Scientist: The target is the DUF4878 domain-containing protein from a candidate division WOR-3 bacterium, possibly just one domain of it.

Target sequence: MRRLILSLLLISIVGCPREKKKEPEKISAYGLTLTKNSPPKEVAGLLIKGLDNEDESLLVRLVAIKYEMREVEEILKSFSKRLTPERVASLTASGWLLTYSFFLPGKTRIEEERIEGDSAYVYARGEKRDGRMKTLEVKMVREDGWWKVTAGLKEED

Starting minibinder: MTREEAIEALLDEAHRRIDAADFSPRNRRRLHRAVRASRMLGPNAMDFLLGILEGTARNPDFFTPREYGRLRRIIRKMKGLHRASEAALA

Structure prediction before any mutation:
């Protein structure tokens, strides 16, 4: 069952040429709706809700997969070509949940966004369970009109 | 036993050891997620899993000192099982 579910998710995410090349018009979850060209702050807001709710399938949809595939391609020249786009997106979302799901749910604010052409940075500040504050730097790139999240989230303080 | 079957058996054993140890529900979910993510790496899954577990174990935001000790024991056992499996397949 697990392998079948992962296979179905990967097929759905990549989009087979026979799927008529439809793009999702919206990403809706947790009371937020993203559309094409939603600003970086709104995308980061949904990222935080995905982390808070441990929602891997939502997080997969936010990954800047074209950007990440170029990064992985550089590494793969040195090792192995076994990573499909679907697996990279899933590994990225899993990695975020493994590394950055430390905020108290509902306690994180999106503070500042800085847009530089097709790149953006958003800063999210939240409280951890021990009461300490942390800032998460979210780097985003524009892909096909969508702001998407790159893998390298950066924890400050 | 094939290499693929041996790797699957090791990943299943990691799941069982995580369930048997006294972790918080959130940390148990975190560790099971690491095993699931590692499965996507096929023949490299065990090396990837052990790397994630080593890195995650040191994060004081996630694990208490007692949970760190429990996780270290799992890492050591899984390393031993992996080495034995590799030797048997060589």
């Amino acid at each position: 069952m697990r392998r079948l579910i992962l296979s179905l998710l990967l097929i759905s995410i990549v989009g087979c040429p026979r799927e008529k090349k439809k793009e999702p018009e919206k990403i809706s979850a947790y009371g937020l709706t993203l559309t094409k060209n939603s600003p970086p702050k709104e995308v980061a807001g949904l990222l935080i809700k995905g982390l808070d709710n441990e929602d891997e399938s939502l997080l997969v949809r936010l990954v800047a997969i074209k950007y990440e595939m170029r990064e992985v391609e550089e590494i793969l020249k040195s090792f192995s070509k076994r990573l499909t786009p679907e697996r990279v997106a899933s590994l990225t979302a899993s990695g975020w949940l493994l590394t950055y799901s430390f905020f108290l749910p509902g306690k994180t604010r999106i503070e500042e966004e800085r847009i530089e052409g097709d790149s953006a940075y958003v800063y999210a500040r939240g409280e951890k369970r021990d009461g300490r504050m942390k800032t998460l730097e979210v780097k985003m790139v524009r892909e096909d009109g969508w702001w998407k999240v790159t893998a390298g989230l950066k924890e400050e303080d | 036993m094939t290499r693929e079957e041996a790797i699957e058996a090791l990943l299943d054993e990691a799941h069982r050891r995580i369930d048997a140890a006294d972790f918080s529900p959130r940390n148990r979910r975190r560790l099971h997620r690491a095993v699931r993510a590692s499965r996507m790496l096929g023949p490299n899954a065990m090396d990837f899993l052990l790397g994630i577990l080593e890195g995650t174990a040191r994060n004081p935001d996630f694990f208490t000192p007692r949970e760190y000790g429990r996780l270290r024991r799992i890492i050591r056992k899984m390393k031993g099982l992996h080495r034995a499996s590799e030797a048997a397949l060589a």

Colleague: All structures and binding effects here are a model's predictions, presumably reasonable, but not measured.

Scientist: Would you expect M40K+L41F+N44D+F48Y to help this binder engage the target?

Colleague: No, it should hinder engagement badly. The binder's Met40 and Leu41 in helix 2, and Phe48 in helix 3, pack against target Leu91, while loop residue Asn44 has no steady partner. The variant finds no reliable pose, perhaps because charge and bulk disturb that hydrophobic patch.

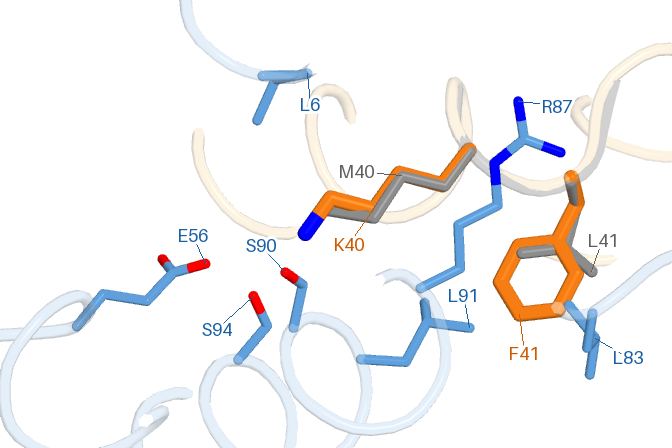
L41F and M40K overlaid on the earlier pose near Leu91, with old side chains gray, new ones orange and target residues blue. The close-ups each come from a single predicted structure, whose polar contacts are dashed; the text follows the consensus of the predictions, so the two can differ.

Scientist: If H15D+A37V+M40Q+F48L were adopted, would it be worth keeping?

Colleague: Yes, predicted binding improves, making this the incumbent. In helix 2, Gln40 trades methionine's packing for a hydrogen bond to target Arg87, and Val37 now grazes target Leu98. Leu48 loses target Leu91, and position 15 stays uninvolved. Binder Arg26 gains a hydrogen bond to target Phe103's backbone, and binder Arg36 a salt bridge to target Glu56. No substitution can be credited alone.

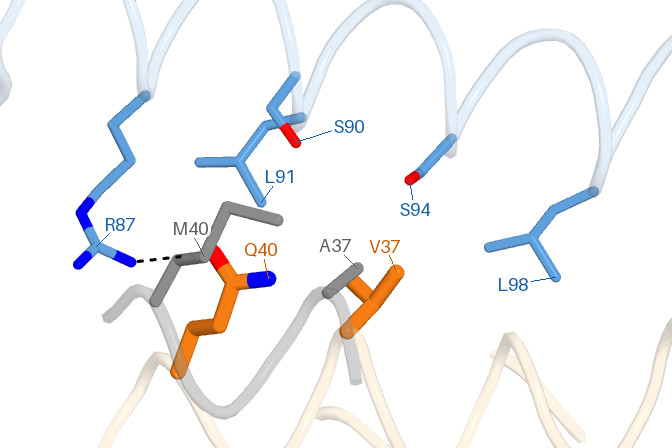
M40Q and A37V near target Arg87, Leu91 and Leu98.

Scientist: How does R26D+A34G+F62W compare with the incumbent?

Colleague: It probably underperforms by far, with no dependable pose. Arg26 in helix 2 pairs with target Glu54, which aspartate would repel. Glycine at 34 may loosen that helix, and tryptophan may crowd the place where loop residue Phe62 meets target Leu98, Thr99 and Phe102.

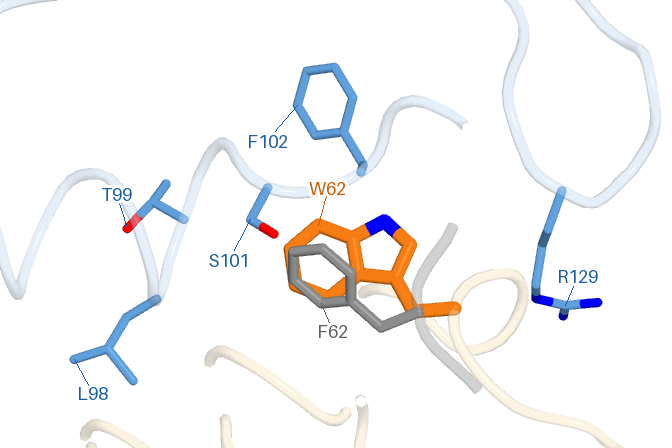
F62W overlaid on the earlier pose near target Leu98, Thr99 and Phe102.

Scientist: Does R30K favour binding or disfavour it?

Colleague: The model disfavours it. Arg30 in helix 2 hydrogen-bonds to target Ser101, including its backbone. Lysine keeps a bond to Ser101, but its backbone partner becomes target Leu97, and binder Arg26 loses target Phe103. Arginine's forked tip seems to suit this site beyond its charge.

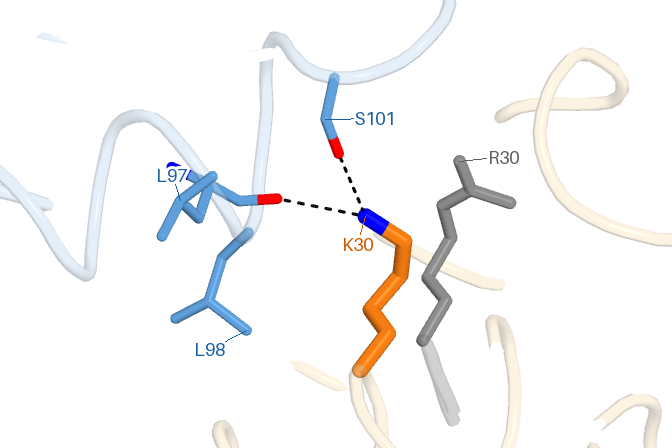
R30K near target Leu97 and Ser101.

Scientist: Does the R26E variant outperform the incumbent?

Colleague: No, it is predicted to underperform greatly. Besides pairing with target Glu54, Arg26 bonds to target Phe103's backbone and rests against Pro105. Glutamate gives up all that and sets a negative charge beside Glu54, so repulsion probably contributes.

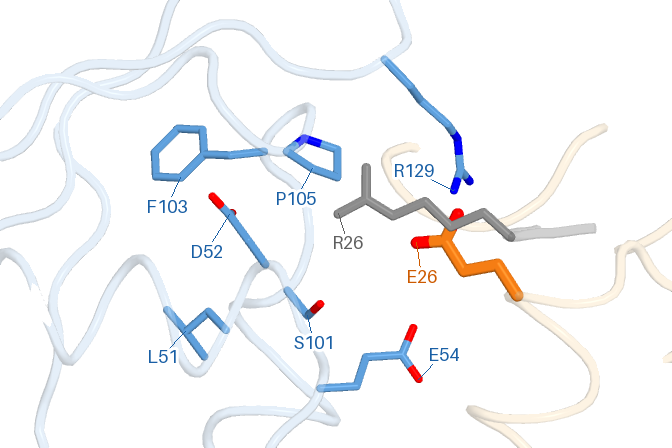
R26E near target Glu54, Phe103 and Pro105.

Scientist: Would you expect R29N+R33L+F62D to help engagement?

Colleague: No, it should hinder it severely, and no convincing pose emerges. In helix 2, Arg29 and Arg33 form salt bridges with target Glu54 and Glu56 respectively, which neutral replacements cannot do. Aspartate also puts charge where Phe62 provides aromatic packing.

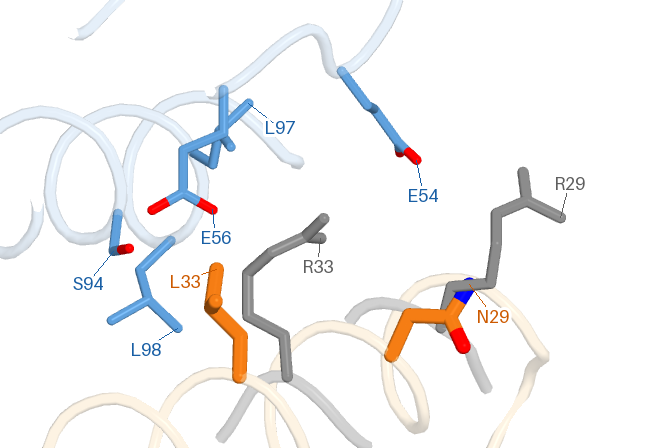
R33L and R29N near target Glu54, Glu56 and Leu98.

Scientist: Would R29G be worth keeping?

Colleague: No, predicted binding declines sharply, leaving no trustworthy pose. Glycine removes the salt bridge to target Glu54 and may also destabilise the helix.

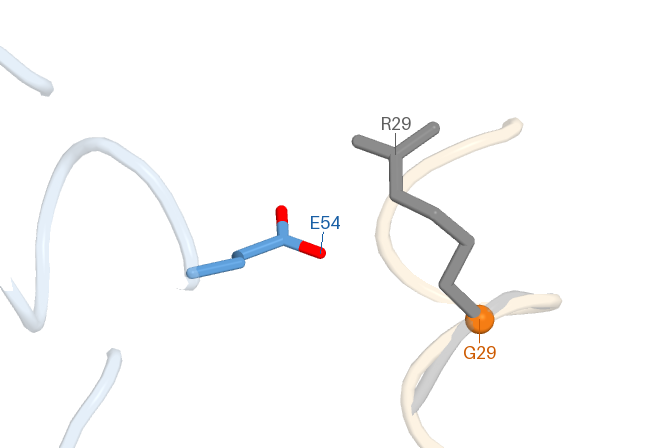
R29G overlaid on the earlier pose beside target Glu54.

Scientist: Evaluate R29Q against the incumbent.

Colleague: It probably falls far short. Glutamine suits helices and still touches target Glu54, but cannot form a salt bridge. Binder Arg33 picks up Glu54, evidently without compensating. That suggests the charge at 29 itself matters.

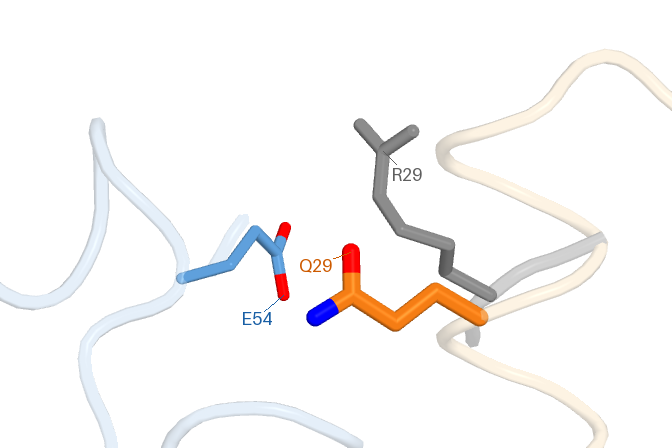
R29Q beside target Glu54.

Scientist: Does R26P+R33A+A34R favour binding or disfavour it?

Colleague: The prediction strongly disfavours it and offers no reliable pose. The arginines facing target Glu54 and Glu56 go, along with Arg33's packing on target Ser94, Leu97 and Leu98. Proline may distort helix 2, and arginine may be too large where Ala34 skims Leu98.

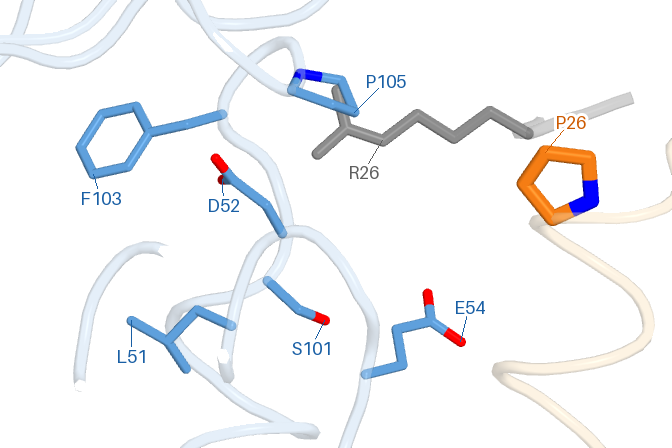
R26P near target Glu54, Phe103 and Pro105.

Scientist: Does R33L+R36K+T56A+N59D outperform the incumbent?

Colleague: No, it is expected to do far worse, without a settled pose. Arg33 and Arg36 in helix 2 both pair with target Glu56. Leucine cannot, and lysine has less reach. Binder Thr56 in helix 3 and loop residue Asn59 only brush the target, so the arginines are likelier suspects.

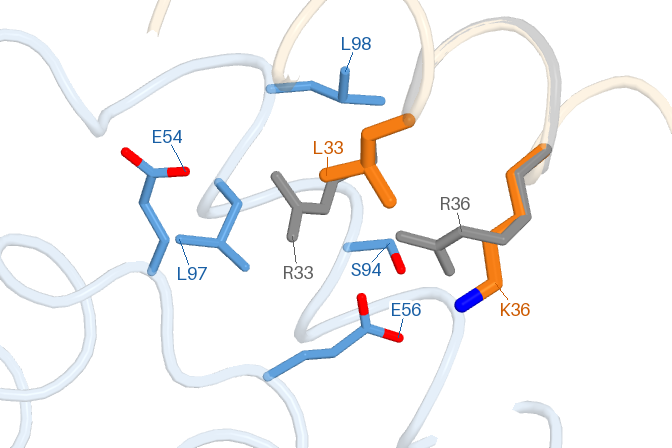
R33L and R36K overlaid on the earlier pose near target Glu56 and Leu97.

Scientist: Would you expect R29K+Q40Y+D61Y to help?

Colleague: No, it should hinder engagement greatly, and the binder shifts. Lys29 fails to hold target Glu54 despite its charge. Tyr40 packs on target Lys81, Leu83, Arg87 and Leu91 but drops the hydrogen bond to Arg87. In the loop, Tyr61 touches target Arg129, forfeiting aspartate's salt bridges to target Lys128 and Lys134. The added packing apparently cannot replace these polar links.

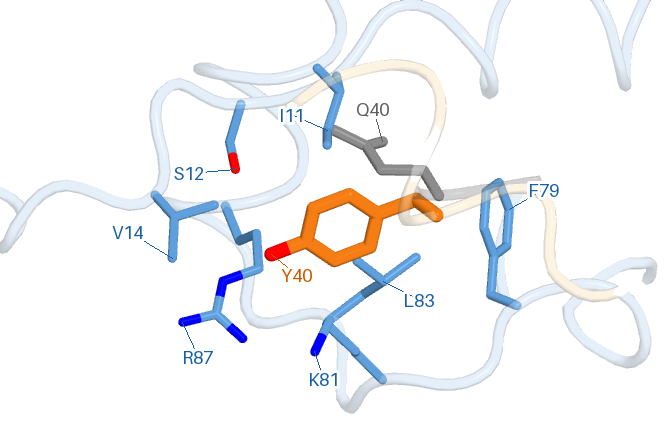
Q40Y near target Lys81, Leu83 and Arg87, with the old binder overlaid on the new pose.

Scientist: If R26T+R29H+F63W were adopted, would it be worth keeping?

Colleague: No, modelled binding falls steeply, with no credible pose. Threonine and mostly neutral histidine are poor substitutes for the arginines at target Glu54. Loop residue Phe63 bonds to target Arg129 through its backbone, so tryptophan's effect is unclear.

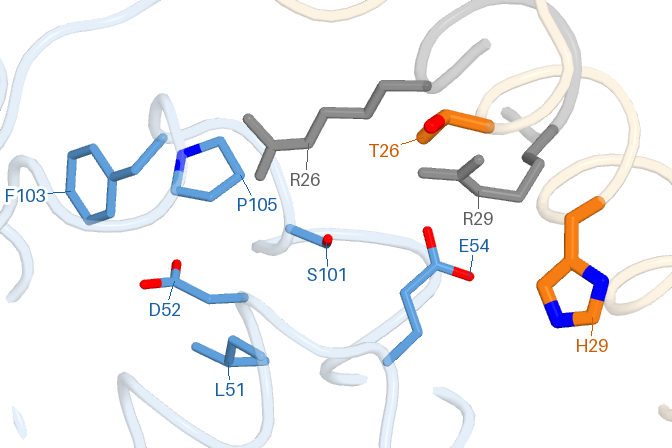
R26T and R29H near target Glu54 and Phe103.

Scientist: Evaluate T56Y against the incumbent.

Colleague: It probably outperforms it, and becomes the incumbent. Binder Thr56 hardly reaches target Leu98, whereas the longer tyrosine hydrogen-bonds to that residue's backbone, a plausible source of the gain. Binder Asp61 also acquires a salt bridge to target Arg132.

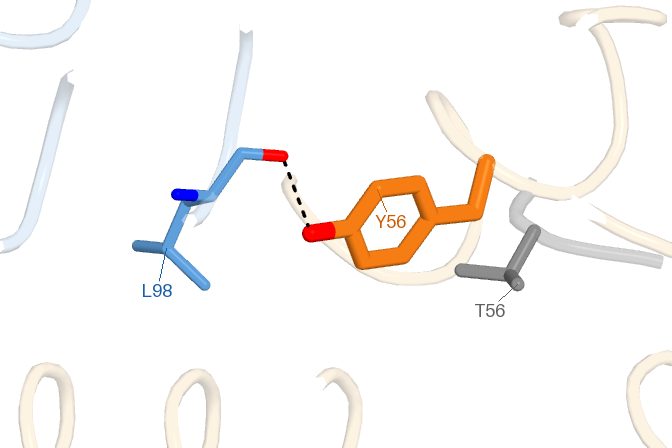
T56Y beside target Leu98.

Scientist: Does V37N favour binding or disfavour it?

Colleague: The model disfavours it heavily. Val37 in the incumbent packs on target Leu8 and Leu98. Asparagine keeps only Leu98, and binder Asp61 loses target Lys134. A polar amide is probably ill suited to these greasy neighbours.

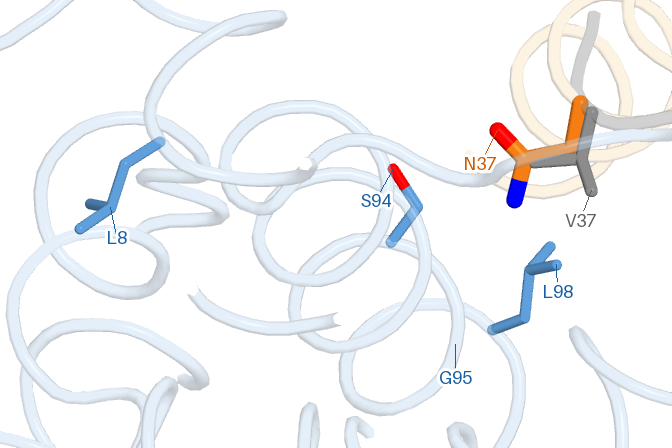
V37N near target Leu8 and Leu98.

Scientist: Does R26Y+V37L+L41F+F62Y outperform the incumbent?

Colleague: No, it is predicted to trail far behind, lacking a dependable pose. Tyr26 cannot form a salt bridge with target Glu54. The other substitutions enlarge side chains already touching the target, including Leu41 against target Ile11, so crowding may contribute.

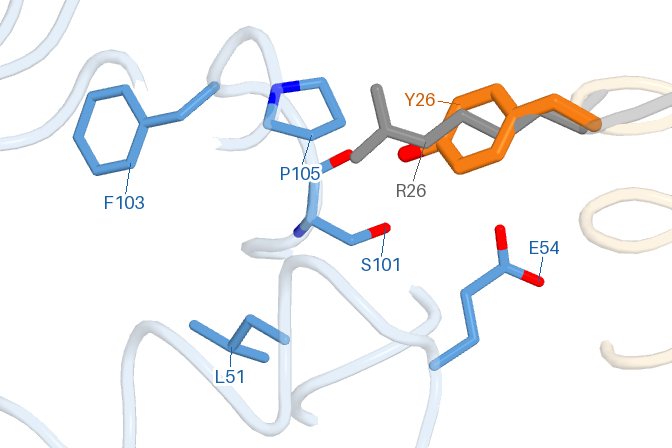
R26Y overlaid on the earlier pose near target Glu54, Phe103 and Pro105.

Scientist: Would you expect R17E+G51A+Y68M to help engagement?

Colleague: Yes, it should help, and it becomes the incumbent. These positions, in helices 1, 3 and 4, have no steady target contact before or after. Binder Pro60 gains a backbone hydrogen bond to target Arg129, Phe62 reaches target Ser101, and Gln40 now holds target Arg87 through its backbone, while Asp61 loses target Arg132. Alanine might steady helix 3, but the contacts don't really explain the gain.

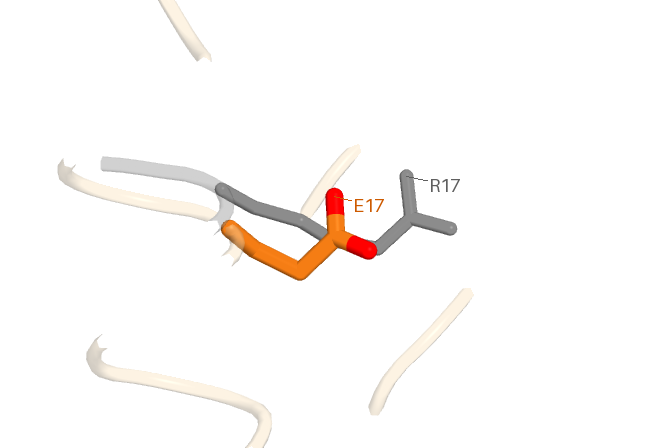
R17E, with no target residue close enough to draw.

Scientist: Which design is best overall?

Colleague: That last one, predicted to bind far better than the start, with a well-defined interface. It carries H15D+R17E+A37V+M40Q+F48L+G51A+T56Y+Y68M.

Final sequence: MTREEAIEALLDEADREIDAADFSPRNRRRLHRAVRVSRQLGPNAMDLLLAILEGYARNPDFFTPREMGRLRRIIRKMKGLHRASEAALA

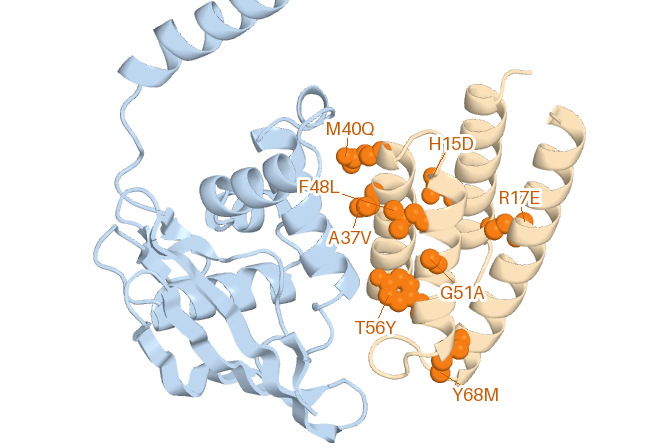
The final complex, target pale blue and binder pale orange, with side chains changed from the start as orange spheres.

Scientist: What does this target want from a binder?

Colleague: The predictions favour an arginine-rich face on helix 2: Arg26 and Arg29 for target Glu54, Arg30 for target Ser101, and Arg33 for target Glu56. Around target Leu98, they favour a small hydrophobic residue at binder position 37 and a tyrosine at 56 that reaches the backbone. Binder Gln40 meets target Arg87, while the loop offers acidic Asp61 to target Lys128 and Lys134, and aromatic Phe62 to target Thr99 and Phe102. Positions 33, 40, 61 and 62 change only in combinations, so their needs are less certain. The predictions argue against an acid at 26, a neutral residue at 29, lysine at 30 and a polar amide at 37.